# Reading the interface between a minibinder and a nuclease

The starting design is a 63-residue minibinder of three helices, and it sits with its first helix laid across a mostly helical patch of a nuclease. Every structure here is computed, and every verdict on binding is inferred from those models, with nothing measured.

The nuclease target: MNITRNLLHEWYHGGARTPADVQRLAQENLGLTLTAEKVKKILEDQIPLEQWYQTRIMAAIRQLYPEAFVRKIAAGVYSERGFPDVLVIIDGLYIGLEIKRPFLGKPTPLQLDTIEAIKRAGGTARVVCLPEEAVEAIEYATAGL

The starting binder: MNQEQISLALEVIGILADRADRGQMTEDDAARVAQYFVDAIREAGPNVDTVRREFQAYLRATQ

The predicted pose of the binder on its target:
Amino acid sequence: MNITRNLLHEWYHGGARTPADVQRLAQENLGLTLTAEKVKKILEDQIPLEQWYQTRIMAAIRQLYPEAFVRKIAAGVYSERGFPDVLVIIDGLYIGLEIKRPFLGKPTPLQLDTIEAIKRAGGTARVVCLPEEAVEAIEYATAGL
Amino acid sequence: MNQEQISLALEVIGILADRADRGQMTEDDAARVAQYFVDAIREAGPNVDTVRREFQAYLRATQ
């Protein structure tokens, strides 16, 4: 198999977001004509589970922003109502991060509604997959401080 | 921290986490070494080339 986790992460960094993007990039870059079904199987086999990304994101935030308060929100009524999985507070600013697998993870409608409600209240909230996206969210929230 | 500092820091963190996942170092050692390099990156300011070379030398020495 020529399509590895590392290549998929590189394509994600380059802007790929959907299984259709992977299908297209496999054709364009590797000359592979893949069905949608085969693309999904490759993604399920190669992309780590959500916990892998969450662990790396939380580690990166703690090391880059030692002043930040960072906590995973325990599964329960808050997660069932769409509250972001990772809470970050830095300089009094709230940043909520919903962690998803690249290509495969889909935020629920409740998660998206909650993200929008947080933004309307003046906070920051985003769906992120890779540590770079979490850092971008924090940098966006803290711009101008 | 500027974009080059952040990019190198995330590279350091990711590589050491991968080593710990493979059992090549403990999670505690990976965190300690990552913090050493992140601190060095922060102190280096906008020109991270010396810290990048130090990290690459560390990786070679600990293969």
């Amino acid at each position: 198999m020529n399509i590895t986790r590392n290549l998929l992460h590189e394509w994600y960094h380059g802007g790929a977001r959907t299984p259709a993007d992977v299908q297209r990039l496999a054709q364009e870059n590797l000359g592979l004509t893949l069905t949608a079904e085969k693309v999904k199987k490759i993604l399920e086999d190669q992309i780590p589970l959500e916990q892998w990304y969450q662990t790396r994101i939380m580690a990166a935030i703690r090391q880059l922003y030692p002043e930040a308060f960072v906590r995973k929100i325990a599964a329960g009524v808050y997660s069932e109502r769409g509250f972001p999985d990772v809470l970050v507070i830095i300089d009094g600013l709230y940043i909520g991060l919903e962690i998803k697998r690249p290509f495969l993870g889909k935020p629920t409608p409740l998660q998206l509604d909650t993200i929008e409600a947080i933004k309307r209240a003046g906070g920051t909230a985003r769906v992120v997959c890779l540590p770079e996206e979490a850092v971008e969210a924090i940098e966006y929230a803290t711009a101008g401080l | 921290m500027n974009q080059e500092q952040i990019s190198l820091a995330l590279e350091v963190i990711g590589i050491l986490a991968d080593r710990a996942d493979r059992g090549q170092m403990t999670e505690d050692d990976a965190a300690r070494v990552a913090q050493y390099f992140v601190d060095a990156i922060r102190e280096a300011g906008p020109n991270v080339d010396t810290v990048r070379r130090e990290f690459q030398a560390y990786l070679r020495a600990t293969q």

Follow the binder from its N-terminus. Met1 rests on the target's Leu64, and Ile6 lies against the target's Val135 and Glu139. Leu10 and Ile13 continue this nonpolar stripe, and farther along, Asp18 and Asp21 form salt bridges with the target's Arg56. From the second helix, Arg42 donates a hydrogen bond to the backbone of the target's Leu64.

## The face of the first helix

The binder's Ile13 lies against the target's Ala60 and Gln63. Is I13Y, which puts an aromatic ring there, bad news for predicted binding? Yes, it suffers, and the starting design stays. The variant has no reliably modelled position on the target, so we cannot read new contacts. Tyrosine may simply be too bulky where the helices meet.

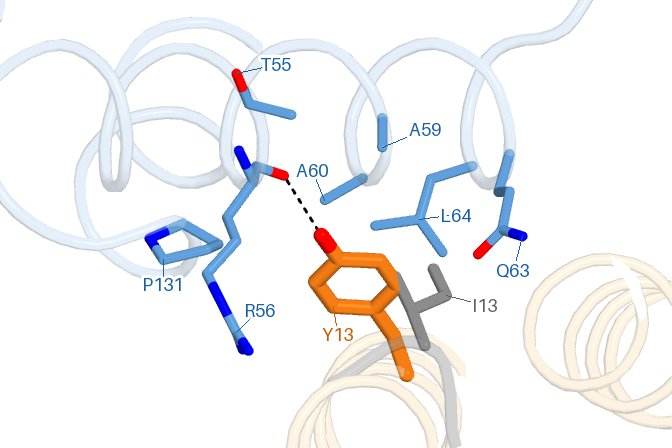
I13Y is shown with the old side chain in gray, the new one in orange, and target residues, including Ala60, Gln63 and Leu64, in blue. Only one of the repeated predictions is pictured each time, with dashes for its possible hydrogen bonds; the text follows the consensus of the predictions, so the two can differ.

The binder's Leu10 nestles among the target's Leu64, Pro131, Glu132 and Val135. What do you expect from L10Y: gain, loss, or wash? A large predicted loss, so leucine stays. No dependable arrangement of the complex emerges. A likely reason is that a spot suited to leucine cannot take a longer, rigid ring with a polar tip.

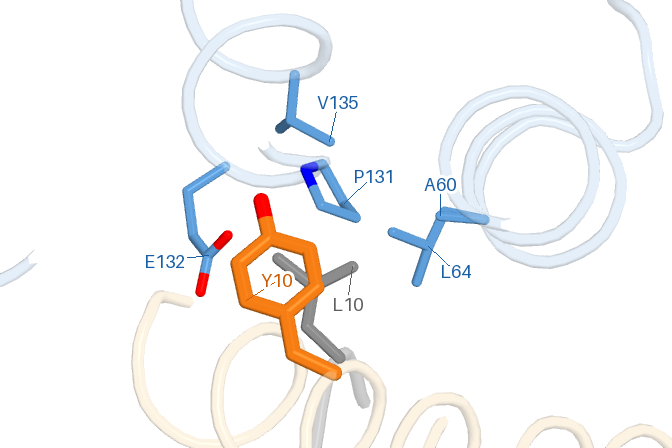
L10Y is shown with the target's Leu64, Pro131, Glu132 and Val135.

The binder's Asp21 pairs with the target's Arg56. Does D21I undermine what the starting design does well? Yes, predicted binding weakens, and the substitution is dropped. Where the variant sits is uncertain, but isoleucine has no charge to offer an arginine, which plausibly explains the cost.

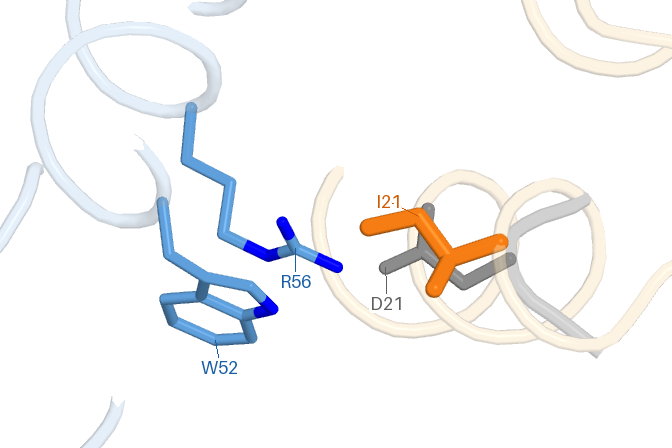
D21I is shown beside the target's Trp52 and Arg56.

On the binder's second helix, Glu43 makes no lasting contact with the target. Is shortening it with E43D bad news? No, the prediction is about the same, and Glu43 is retained. Aspartate also stays clear of the target, although the binder's Gln35 now leans on the target's Gln63. Keeping the same charge away from the interface probably changes little.

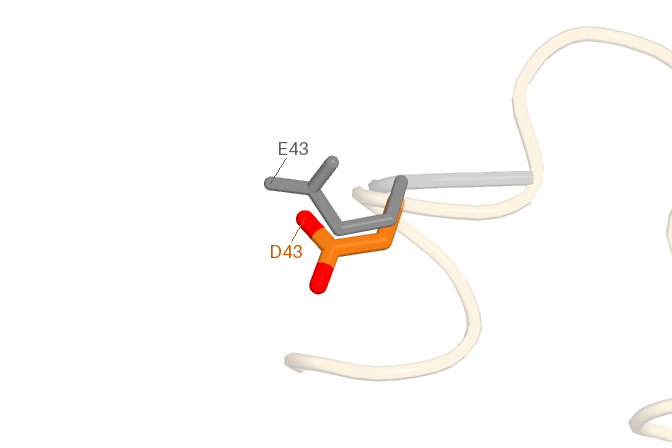
E43D is shown with no target residue near enough to draw.

Return to the binder's Leu10, amid the target's Leu64, Pro131, Glu132 and Val135. L10Q offers similar size with a polar amide: gain, loss, or wash? A heavy loss in predicted binding, and it is set aside. The model cannot place this variant with confidence. Taken with the tyrosine result, this suggests that the site cares about nonpolar character as well as size.

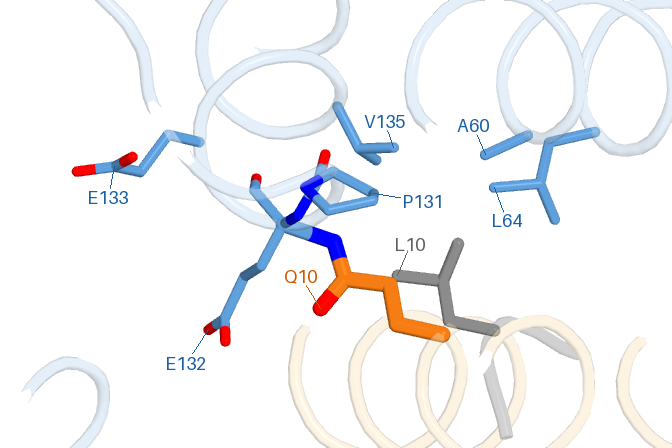
L10Q is shown among the target's Ala60, Leu64, Pro131, Glu132 and Val135.

Does D21L, which puts leucine where the binder's aspartate meets the target's Arg56, undercut the design? Yes, binding is predicted to fall, so aspartate remains. There is no trustworthy pose to inspect. Since leucine and isoleucine branch differently and both do worse, the missing carboxylate is a likelier cause than shape.

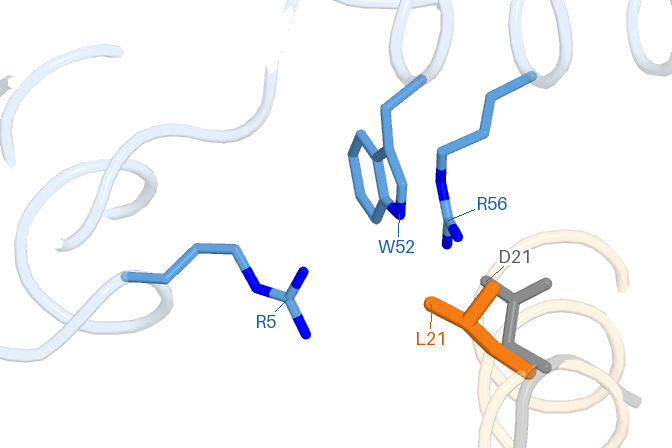
D21L is shown with the target's Arg5, Trp52 and Arg56.

## Behind and beside the contact face

The binder's Phe37, on the second helix, has no persistent contact with the target. Is enlarging it with F37W bad news? No, good news: predicted binding rises, and this becomes the best design so far. Trp37 makes no steady contact either, so the interface does not explain the gain. The larger ring might brace the binder's own fold, but that is conjecture.

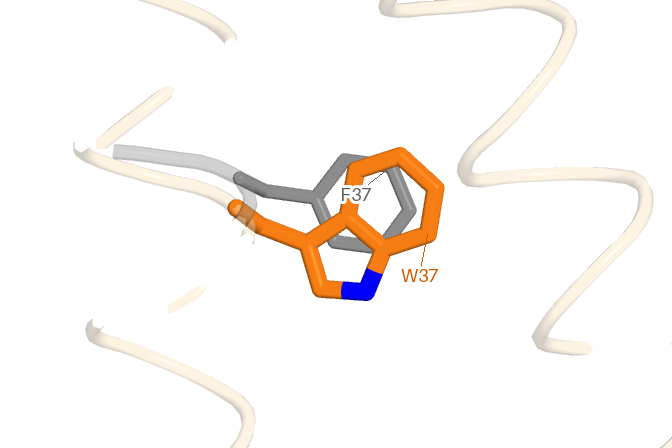
F37W is shown with no target residue in drawing range.

Thr50, in the binder's third helix, is also off the interface. Is T50P a gain, a loss, or a wash? A wash in the prediction, and it is not carried forward. Pro50 does not engage the target either. Proline often disrupts helices, but this position appears to tolerate it.

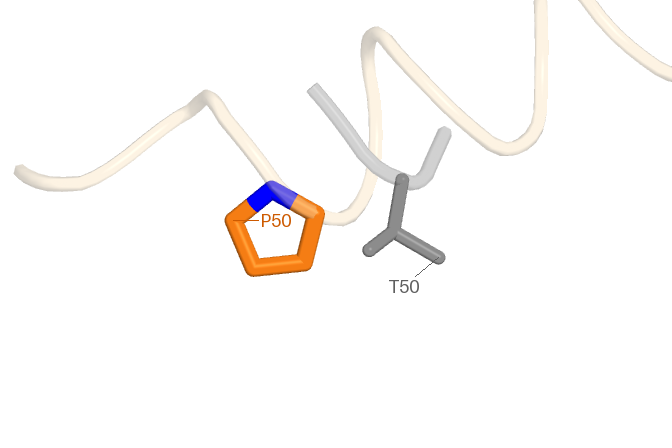
T50P is shown without target residues, as none lies close enough.

The binder's Ala9 only grazes the target's Leu64. Does A9W undermine the best design so far? Yes, predicted binding drops sharply, and alanine stays. The variant finds no convincing placement. A light touch need not mean spare room, and tryptophan here may hold the helix away from the target.

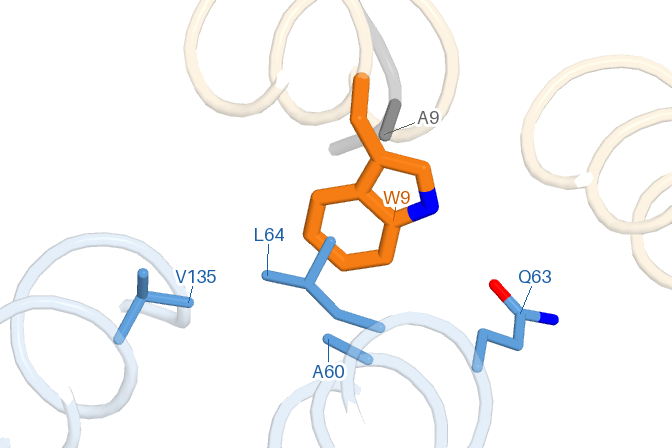
A9W is shown with the target's Ala60, Gln63, Leu64 and Val135.

The binder's Asp39, on the second helix, has no regular partner on the target. Is removing its charge with D39N bad news? No, binding is predicted to improve, and Asn39 joins Trp37 in the best design so far. Asparagine gains no steady contact, so the reason is unclear. A change in overall charge or local helix stability is possible.

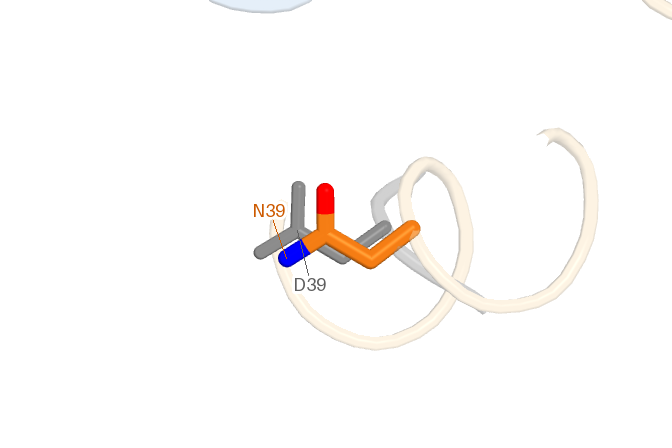
D39N is shown with no target residue close enough to appear.

## Along the first helix, from the nonpolar patch to the arginines

With Trp37 and Asn39 in place, the binder's Leu10 still sits among the target's Leu64, Pro131, Glu132 and Val135. On this background, is L10Q a gain, a loss, or a wash? A predicted loss, and leucine is kept. Gln10 holds on to the target's Glu132 and Val135 but gives up Leu64 and Pro131, as we might expect of an amide facing nonpolar groups. Other contacts shift too: the binder's Ile6 leaves the target's Val135, while its Ile13 picks up Leu64. The binder's Asp18 loses a salt bridge to the target's Arg5 that the best design so far has, and its Asp21 switches from Arg56 to Arg5.

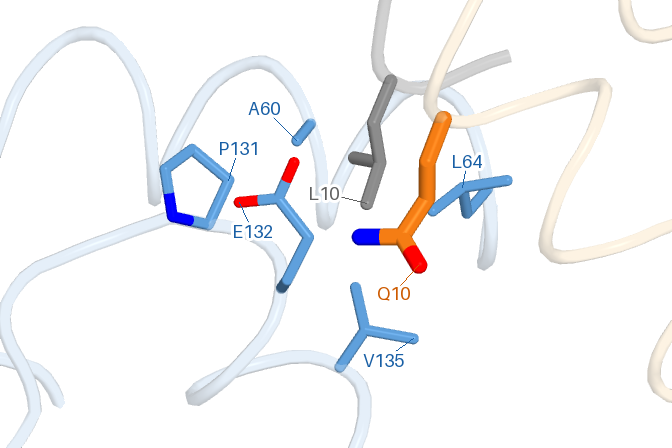
L10Q is shown against the target's Leu64, Pro131, Glu132 and Val135.

Does D21Y, which replaces the binder's acidic partner for the target's Arg56 with a tyrosine, undermine the design? Yes, by a wide margin in the prediction, and it is discarded. Tyr21 finds no stable contact, and a new backbone hydrogen bond between the binder's Gly14 and the target's Arg56 does not compensate. Isoleucine, leucine and tyrosine all lack the negative charge, which seems to be what this position supplies.

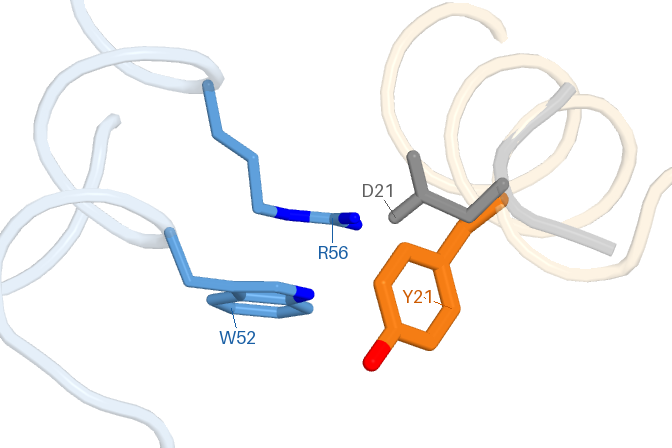
D21Y is shown next to the target's Trp52 and Arg56.

Consider again the binder's Ile13, resting on the target's Ala60 and Gln63. Is I13R bad news? Yes, predicted binding suffers badly, and isoleucine stays. The pose is too uncertain to yield contacts. Arginine and tyrosine are both longer and more polar than isoleucine, so the site probably prefers a compact hydrophobic group.

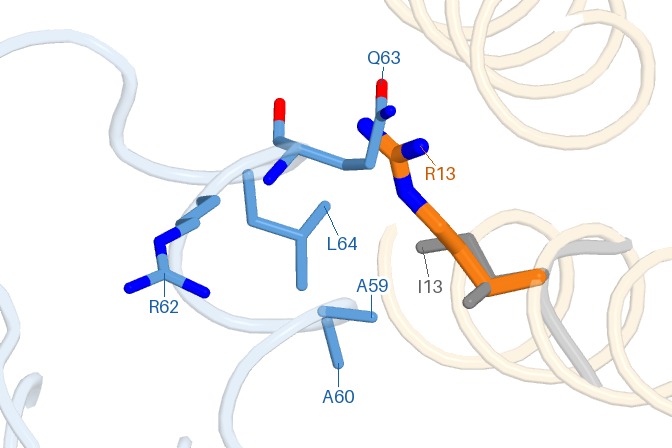
I13R, with the variant laid onto the earlier design's pose, is shown near the target's Ala60, Arg62, Gln63 and Leu64.

The binder's Asp18 now bridges the target's Arg5 and Arg56. What about D18V: gain, loss, or wash? A large predicted loss, so it is not kept. Val18 merely brushes the target's Asn6. The binder's Asp21 picks up the target's Arg5 and its Ile13 reaches Leu64, while its Ile6 slips off Val135. These adjustments apparently cannot replace an acid held between the arginines.

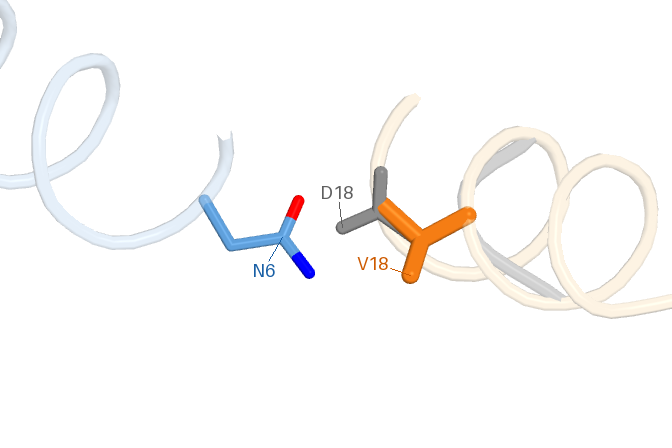
D18V, with the old binder laid onto the new pose, is shown beside the target's Asn6.

Next door, the binder's Ala17 makes only glancing contact with the target's Arg56. Does A17Y undermine what the design already does well? No, it builds on it, with a large predicted gain, and Tyr17 enters the best design so far. The tyrosine lies across the target's Thr55, Arg56 and Ala59 and makes a backbone hydrogen bond with Arg56. On the binder's second helix, Val38 now meets the target's Gln63, and Arg42 hydrogen-bonds to that residue's backbone. The ring probably covers surface that alanine could not reach, and it does so without displacing the salt bridges.

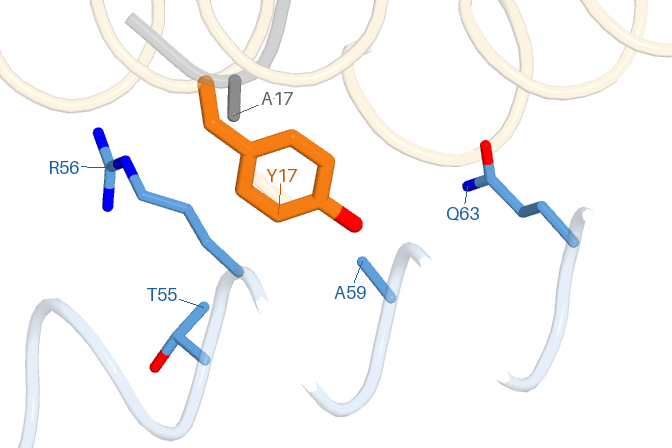
A17Y is shown with the target's Thr55, Arg56, Ala59 and Gln63.

## The ends of the interface and beyond

In the binder's N-terminal loop, Met1 rests on the target's Leu64. Is M1L bad news? No, it is neutral news for predicted binding, and methionine remains. Leu1 only skims Leu64, which suggests that this peripheral contact contributes little.

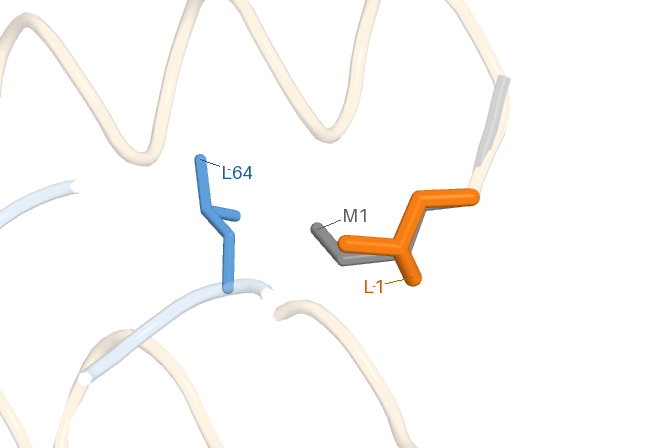
M1L is shown beside the target's Leu64.

At the other end, the binder's Asp18 still pairs with the target's Arg5 and Arg56. Is D18W a gain, a loss, or a wash? A steep predicted loss, and aspartate stays. Trp18 lies against the target's Asn6 and hydrogen-bonds to it. Elsewhere, the binder's Ile6 trades the target's Val135 for Glu139, its Asp21 leans on Trp52, and its Glu27 pairs with Arg56. Meanwhile the binder's Tyr17 loses its contact with Thr55 and its backbone hydrogen bond with Arg56. The new contacts seem a poor exchange for the lost charge pairing and the disturbed tyrosine.

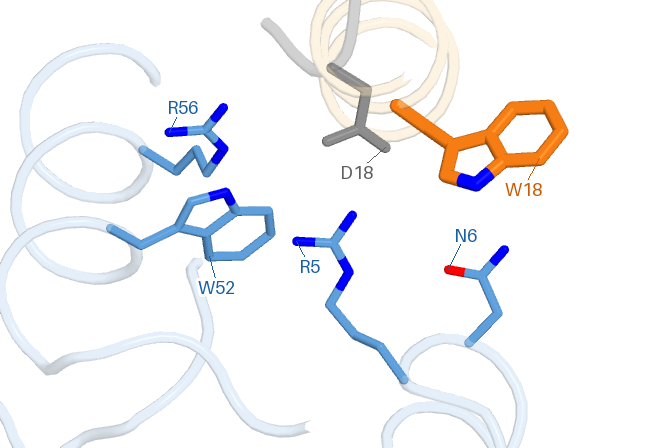
D18W is shown with the target's Arg5, Asn6, Trp52 and Arg56.

Suppose the binder's Asp18, between the target's Arg5 and Arg56, gives way to something small and polar. Does D18S undermine the design? Yes, predicted binding falls a long way, and the substitution is dropped. Ser18 has no lasting contact, and the other contacts are unchanged. Valine, tryptophan and serine differ widely in size and polarity, so their shared lack of charge is the simplest explanation.

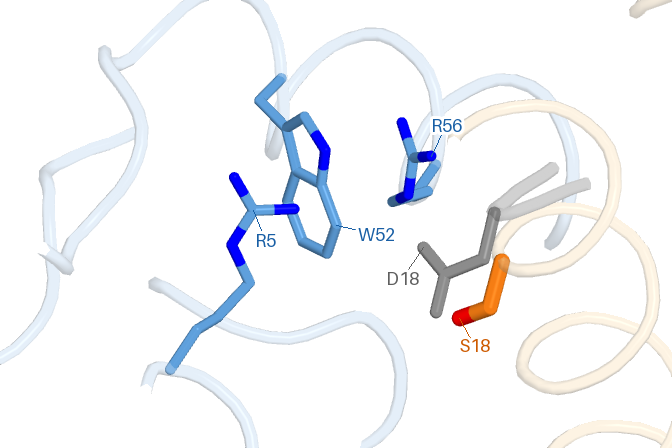
D18S is shown near the target's Arg5, Trp52 and Arg56.

The binder's Thr50 still makes no steady contact with the target. With Asn39 and Tyr17 now present, is T50P bad news? No, predicted binding is about level, and threonine is retained. Proline again stays off the interface, which fits a position with little influence on it.

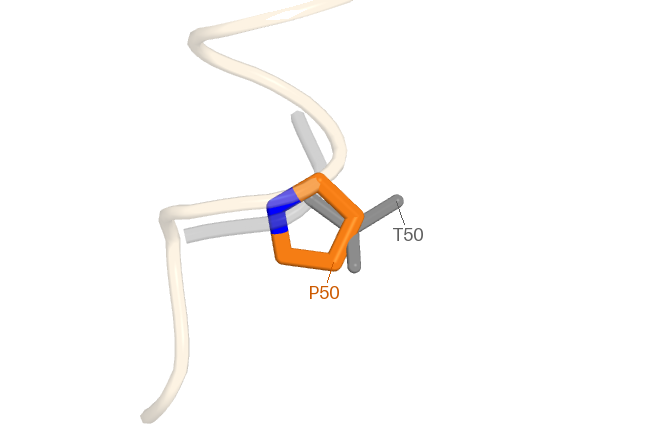
T50P is shown with no target residue nearby to draw.

## The whole interface

The best design overall carries A17Y, F37W and D39N. It is predicted to bind far better than the start, and its interface is modelled with confidence.

Its sequence: MNQEQISLALEVIGILYDRADRGQMTEDDAARVAQYWVNAIREAGPNVDTVRREFQAYLRATQ

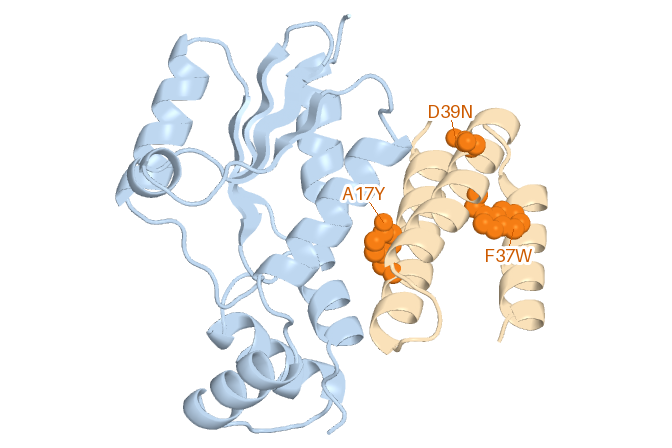
The final complex is shown with the target in pale blue, the binder in pale orange, and the side chains that differ from the start as orange spheres.

So what does this nuclease want from a binder? The predictions favor compact hydrophobic side chains along the first helix, with Leu10 against the target's Pro131, Glu132 and Val135, and Ile13 against its Ala60 and Gln63. They favor tyrosine at binder position 17, spread over the target's Thr55, Arg56 and Ala59. They also favor acids beside it: Asp18 pairs with the target's Arg5 and Arg56, while Asp21 pairs with Arg56 and hydrogen-bonds to Trp52.

The binder's second helix adds support, with Ala31, Gln35, Val38 and Arg42 gathered around the target's Gln63, although no trial changes those residues. Trp37 and Asn39 each improve predicted binding for reasons the contacts do not reveal, and the substitutions tried at binder positions 1, 43 and 50 make little difference.

The predictions argue against polar or oversized side chains at binder positions 10 and 13, and against giving up the negative charge at 18 or 21. They also advise judging each small residue by its surroundings: Ala9 and Ala17 both start with only a light touch on the target, yet tyrosine is strongly favored at 17 and tryptophan strongly disfavored at 9.